# Editing a nanobody against a ChrB C-terminal domain-containing protein

The surface this nanobody covers is a patch of helices and loops on a bacterial ChrB C-terminal domain-containing protein, with aromatic and aliphatic side chains interspersed among charged ones. Every structure and binding effect here is computed, not measured.

Target sequence: MSFPVSAGVNFSLGSRPVPGFILPMNRSTQPTDLASQWMRQPKFVQSGAGAMKWITREDAKEDRIACPWLIRKFVDPRAEFLFVPADQVMSVARREGAIPYDVPGVELGHVDGRCSFESILHKYGLGNDPALVELARIVHAADVDGDIDTAPEGYGLQAIAKGFSLLHGRDDQRKIALESPMYDALYAFCLEREKHKAA

Starting nanobody: QVQLVESGGGLVQAGGSLRLSCAASGYIIGYNAMGWYRQAPGKERELVAGIFLATGNAYYADSVKGRFTISRDNAKNTVYLQMNSLKPEDTAVYYCAALSAVLPDDNYWGQGTQVTVSS

Structure prediction before any mutation:
């Protein structure tokens, strides 16, 4: 990339800056959390339908908390999550217009060997992100008892998820909020791993 | 590594239209949204419009709502900003950005393209 280099713009003024632009633009002037920032701006109007509602069984563990993270970060940042007793999920889903996940017999459940996280990744075409595919493998290992040995990180995730349940019980909304940074970190770990494979 | 290439800027009369394009050099792993920002002389850079790439859900600043439309073509790794009913106040350098809801400190920015709206 070439660009004309002029004397530094700095402080105003008077000193030497030519009245002109200073590039480059990848410096510290940009916000550090742009996605979160725009989602907090009341001025922005979302085109299309309103916030999606999602529903699953209460007392959520690995898959049922990982899915909210996936949905909020990659599908709909305004997504609302409902947790109800298992026998009420489908009736409340119909009444509220909510999308059921991780319950028997639904599209976004355990289908064709996939856990619910994998089913959501498949439905929304997110398999083009190899870091999400790697994260899905880890979530699968932690969530599906027979498959814990398919990803070594699954042991750690399973232990931490159990810890959050011991600390917070059935408060699934609190578990979503408190575990969100953990899934951010695990995604970042997967991304770094995938960057090295692609080299 | 990843490059964002903007095009479509220029000089236009008030009331006119322009279409900006931003092509990414490939799929941007870890970046689930793209947006257009603008910076007018003497002002801070502001978000104009953003779009989630998986769903096409779009967001707009109030100042451009109803006049600008953001869209995407995932097969081409390209987003567009259709700007209609342009006003002199829309004069700015427009920047494309690739954004992540997870990795907020590591955004990719284009070089910017000048849009000038004359009265």

Numbering runs sequentially along each chain, not by an antibody scheme. At the start, the binder's CDR1 reaches target P130, Y187 and L191, its CDR2 covers target W38, F74 and P77, and its CDR3 lies against target K73, F74 and Y187. Each mutant is built on the current lead, meaning the best design so far, and compared with it.

## N57Y

With N57Y in place, the binder is predicted to bind about as well as the starting design. In CDR2, N57 only grazes target Q46 and V75. Tyrosine rests against target V75 and D76 and hydrogen bonds to D76 and R78. However, the pose shifts and binder G30 loses its backbone hydrogen bond to target Y187, so gains and losses may cancel. The edit is not kept.

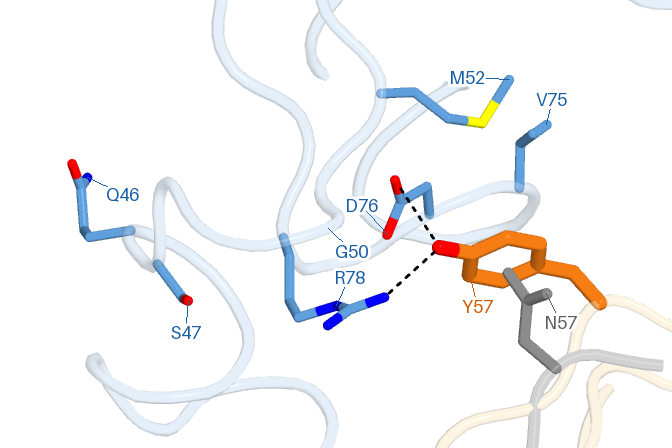
N57Y near target V75, D76 and R78, with the old side chain gray, the new one orange and target residues blue. Throughout, dashed lines are the polar contacts of just the one model drawn; some don't hold up in repeat predictions, and the text doesn't count them.

## N57M+A101S

Predicted binding after N57M+A101S is stronger. Methionine reaches target V45 and D76, where asparagine offered little packing. In CDR3, A101 already touches target K73 and bonds to it through the binder backbone; serine stays against K73 and adds a hydroxyl that bonds to the target backbone. Either change could help, and this mutant cannot separate them. Both carry forward in the current lead.

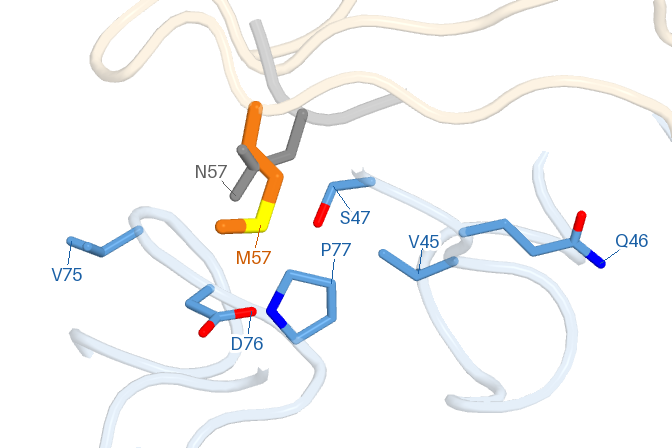
N57M beside target V45, Q46 and D76.

## V102R

Against the target, the V102R form is predicted to perform far worse than the current lead. This CDR3 valine nestles among target W69, K73, F74, D184 and Y187. With arginine, no reliable bound arrangement emerges. A long, charged side chain probably cannot fit this largely aromatic pocket, even with an aspartate nearby.

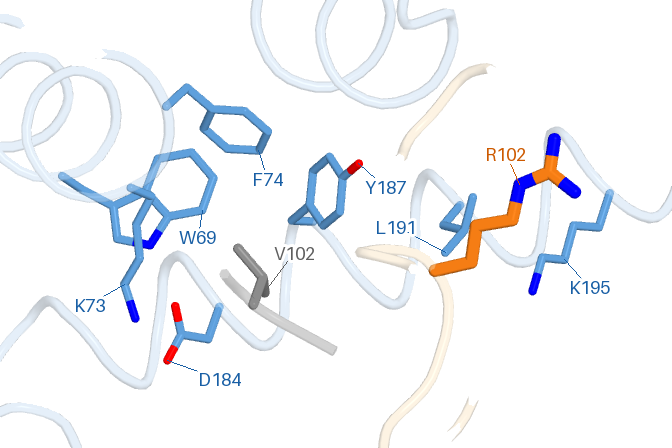
V102R laid onto the earlier design's pose, among target W69, F74, D184 and Y187.

## T55I

T55I leaves modelled target engagement comparable to the current lead. In CDR2, T55 touches target V75, and isoleucine extends that contact to target Y124 as the binder shifts. Both side chains are beta-branched, which may explain the tolerance, but the extra hydrocarbon brings no clear benefit. Threonine stays.

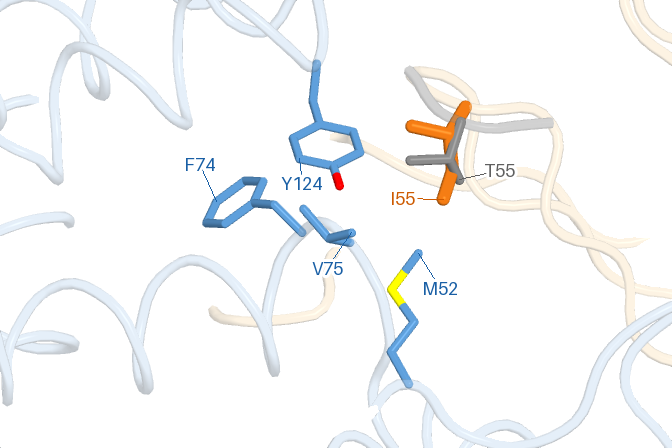
T55I beside target V75 and Y124.

## V102E

The takeaway for V102E is that predicted binding deteriorates sharply. Valine's contacts with target W69, K73, F74, D184 and Y187 give way to a complex that cannot be placed with confidence. Since both charges fail here, the likely problem is burying a larger, charged group where a compact hydrophobic one fits. Valine stays.

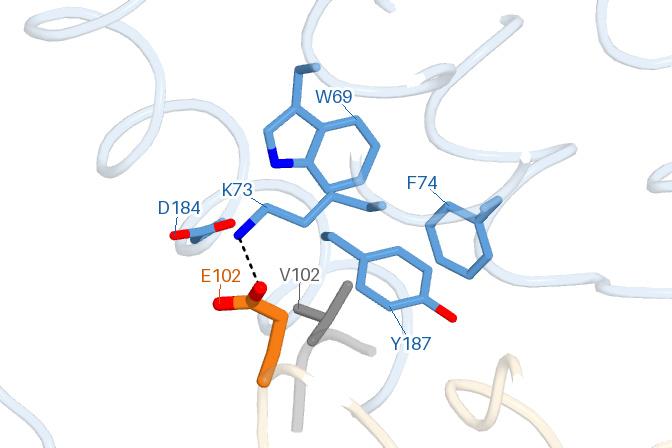
V102E among target W69, K73, F74, D184 and Y187.

## Y59F

With Y59F in place, the binder is expected to bind about the same. In the current lead, Y59 of CDR2 leans on target W38. Phenylalanine keeps that contact and, in a shifted pose, also meets target F44, Q46, P77 and R78. The hydroxyl seems dispensable, yet touching more residues does not improve the prediction. The edit is not carried forward.

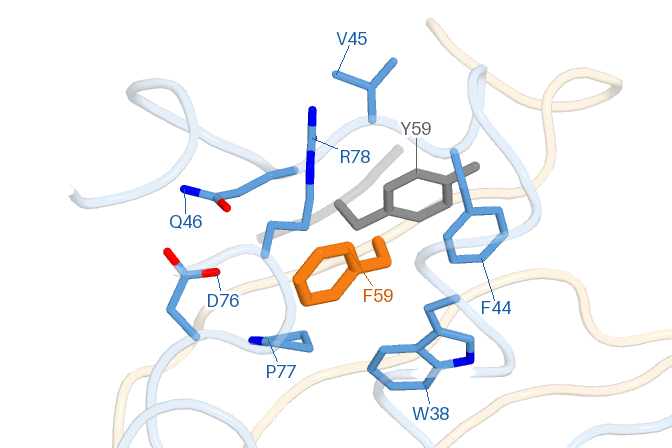
Y59F near target W38, F44, P77 and R78.

## F52Y

Computed binding after F52Y is essentially unchanged. Binder F52, in CDR2, sits against target W38, M39, K73, F74, V75 and P77. Tyrosine keeps most of this patch, giving up target M39 and K73 and picking up D76. Its hydroxyl makes no hydrogen bond to the target, perhaps explaining the lack of gain. The current lead stands.

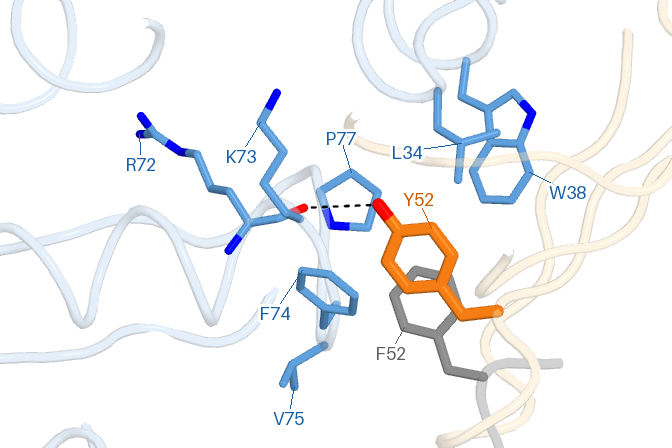
F52Y against target W38, F74, V75 and P77.

## L99E

The L99E form is predicted to perform better than the current lead. In CDR3, leucine rests on target W38, whereas glutamate hydrogen bonds to that residue's backbone. The binder also resettles: its Y27 pairs backbone to backbone with target G20 and I22, and its I28 meets target P24. The benefit may come from the local bond, the new CDR1 contacts or both. L99E joins the current lead.

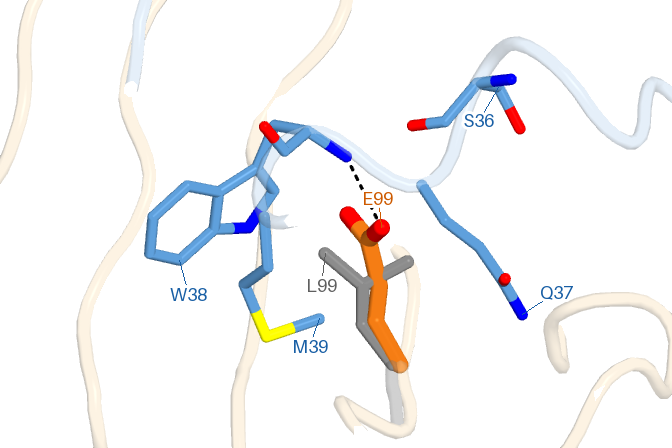
L99E near target S36, Q37, W38 and M39, with the old binder laid onto the new pose.

## M57N

M57N reduces predicted target engagement relative to the current lead. Binder M57 now lies against target M52 and D76. Restoring asparagine trades that packing for a hydrogen bond to the backbone of target V75, and the shifted binder loses contacts with target S36 and M39. Because binder S101 is retained, this reversion suggests that methionine contributes in its own right, at least in this background. It stays.

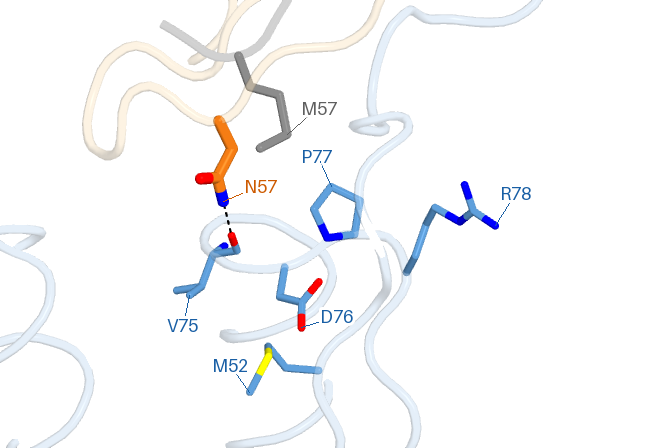
M57N beside target M52, V75 and D76.

## S100Y

For S100Y, the prediction is that binding deteriorates severely. This CDR3 serine only brushes target Q37, M39 and R40, and the tyrosine mutant has no dependable pose. A lightly contacting residue does not necessarily have room to grow: the ring may crowd the interface or change the loop's shape. Serine stays.

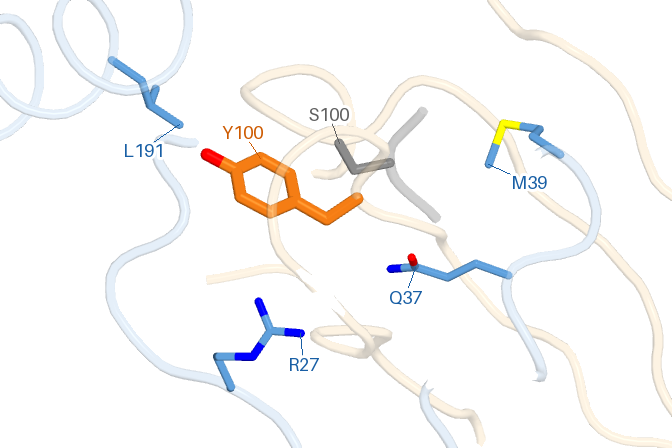
S100Y laid onto the earlier design's pose, near target R27, Q37 and M39.

## S101Y

With S101Y in place, the binder is predicted to bind far worse. Serine fits against target M39 and K73, with its hydroxyl bonded to the K73 backbone. Tyrosine instead touches target P77 and bonds to K73 through the binder backbone. Binder Y31 and Y37 also lose hydrogen bonds to target R27 and S36, respectively. The ring probably needs more space than this spot allows, and the edit is dropped.

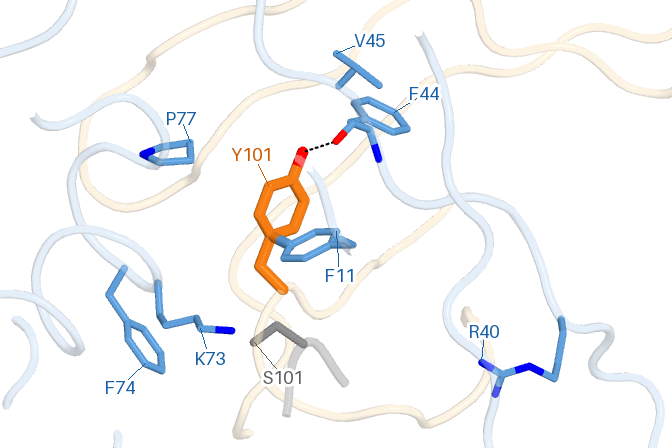
S101Y near target K73, F74 and P77.

## F52M

Modelled binding after F52M is stronger. Phenylalanine spans target W38, M39 and the stretch from K73 to P77, while methionine touches just M39, F74 and P77. The pose holds and binder V2 gains contact with target I22, although some hydrogen bonds disappear, including the one from binder E99 to the backbone of target W38. The contacts alone don't explain the gain; a flexible hydrophobic chain may fit with less strain than a ring. F52M joins the current lead.

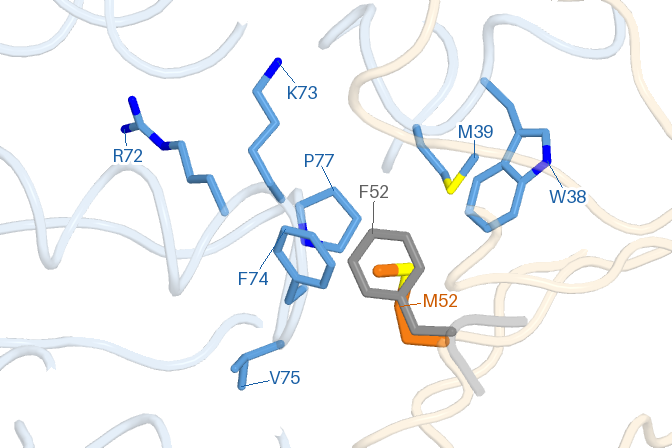
F52M against target W38, M39, F74 and P77.

## M52W

The M52W form performs far worse than the current lead in the predictions. Tryptophan retains methionine's contacts with target M39, F74 and P77 and adds W38 and K73. But the binder moves, and its V2 leaves target I22. The bulky indole may be accommodated only at the expense of the overall fit. Methionine stays.

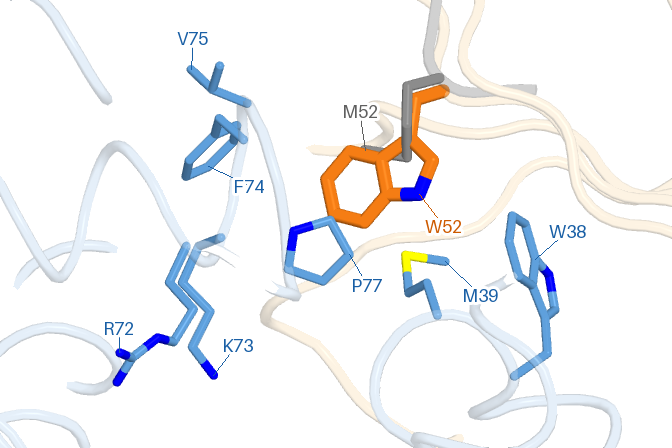
M52W among target W38, M39, K73, F74 and P77.

## A33Q

A33Q greatly reduces computed target engagement. In CDR1, A33 makes only glancing contact with target W38 and M39, and glutamine finds no lasting partner. As the pose changes, binder V2 and I29 lose target I22 and F21, respectively, and binder G30 loses its bond to target Y187. Alanine's small size may be what lets CDR1 settle, and it is retained.

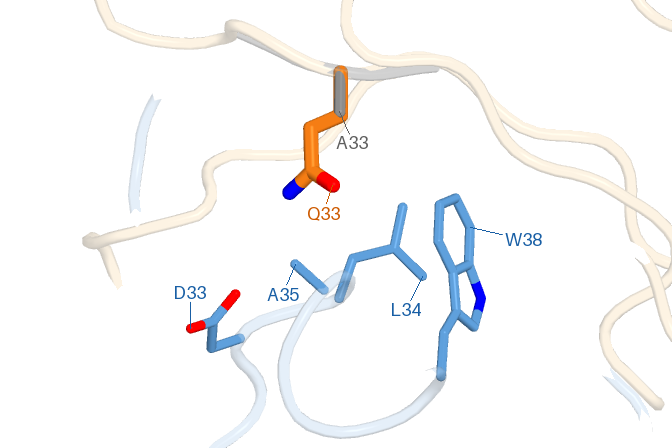
A33Q near target L34, A35 and W38, with the old binder laid onto the new pose.

## S100K

The upshot of S100K is that predicted binding falls steeply. Neither serine in the current lead nor lysine holds a steady target contact. The shifted binder gains CDR3 contacts with target F74 and A188 but loses contacts from its V2, I29 and G30. Together with S100Y, this suggests that a small residue here supports the loop's shape. The edit is dropped.

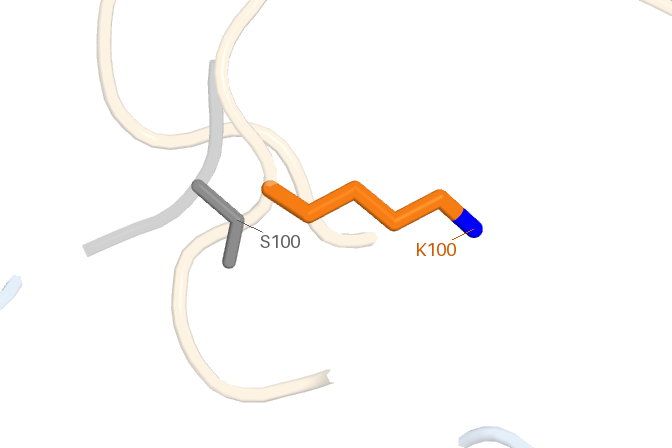
S100K with the old binder laid onto the new pose and no target residue close enough to draw.

## I29R

With I29R in place, the binder is expected to bind worse. This CDR1 isoleucine sits among target F21, L23, P130 and L191 while its backbone pairs with target I22. Arginine gives up those interactions and merely skims target E194 and A198. Its charge probably suits the hydrophobic cluster poorly, so isoleucine stays.

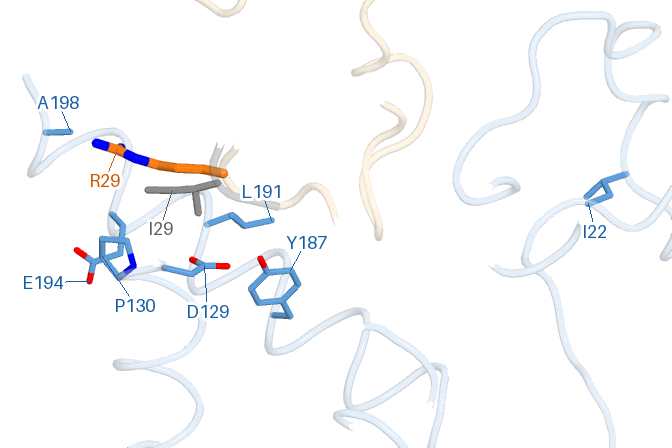
I29R near target I22, P130, L191 and E194.

## M52E

Predicted binding after M52E is much weaker. Methionine covers target M39, F74 and P77, whereas glutamate yields no trustworthy pose. Both side chains are flexible and similar in length, so the likely cost is pressing a carboxylate against a nonpolar surface. The current lead is unchanged.

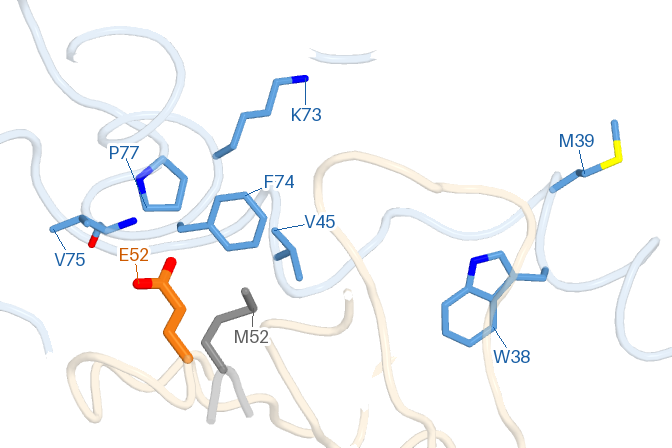
M52E near target M39, F74 and P77.

## G50L

Against the target, the G50L form is predicted to perform far worse than the current lead. In CDR2, G50 hardly reaches target W38. Leucine does make that contact, but the binder shifts, separating its M52 from target M39, its I29 from target F21 and its V2 from target I22. The added side chain plausibly acts as a wedge. Glycine stays.

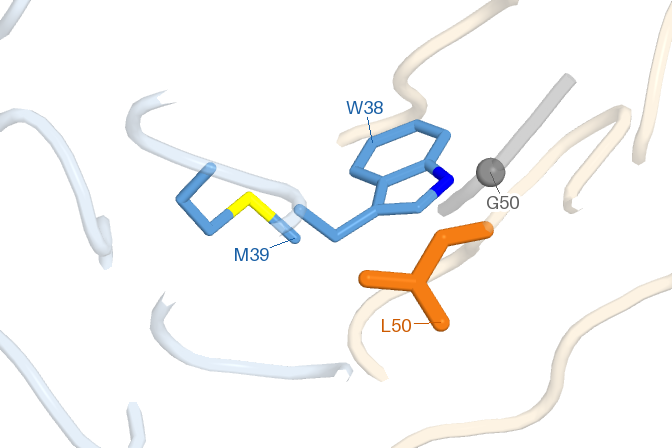
G50L beside target W38 and M39.

## The final design: F52M+N57M+L99E+A101S

The best design overall carries F52M+N57M+L99E+A101S. It is predicted to bind far better than the starting nanobody, with a confidently modelled interface.

Final sequence: QVQLVESGGGLVQAGGSLRLSCAASGYIIGYNAMGWYRQAPGKERELVAGIMLATGMAYYADSVKGRFTISRDNAKNTVYLQMNSLKPEDTAVYYCAAESSVLPDDNYWGQGTQVTVSS

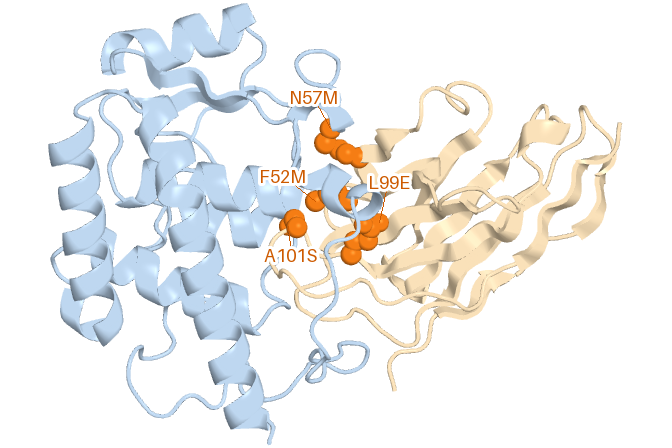
The whole final complex, with the target pale blue, the binder pale orange and the side chains that differ from the start as orange spheres.

## What this target wants from a binder

The predictions favor hydrophobic side chains sized to their sites. Binder V102 fills the pocket lined by target W69, F74 and Y187, and binder I29 joins target F21, L23, P130 and L191. At binder position 52, facing target M39, F74 and P77, methionine is preferred to phenylalanine, which ties with tyrosine. At binder position 57, methionine against target M52 and D76 is preferred to asparagine.

Around that packing, the favored design places polar groups where they can hydrogen bond. Binder E99 bonds to target W38, and binder N32 and S101 bond to the backbone of target K73, although A101S is never tested alone. The backbones of binder Y27 and I29 pair with target I22, while the CDR3 backbone engages target R27.

The predictions argue against either charge at binder position 102, arginine at 29, and glutamate or tryptophan at 52. They also favor keeping binder A33, G50, S100 and S101 small. Larger residues there tend to cost contacts elsewhere, so judge any new contact by what happens to the rest of the interface.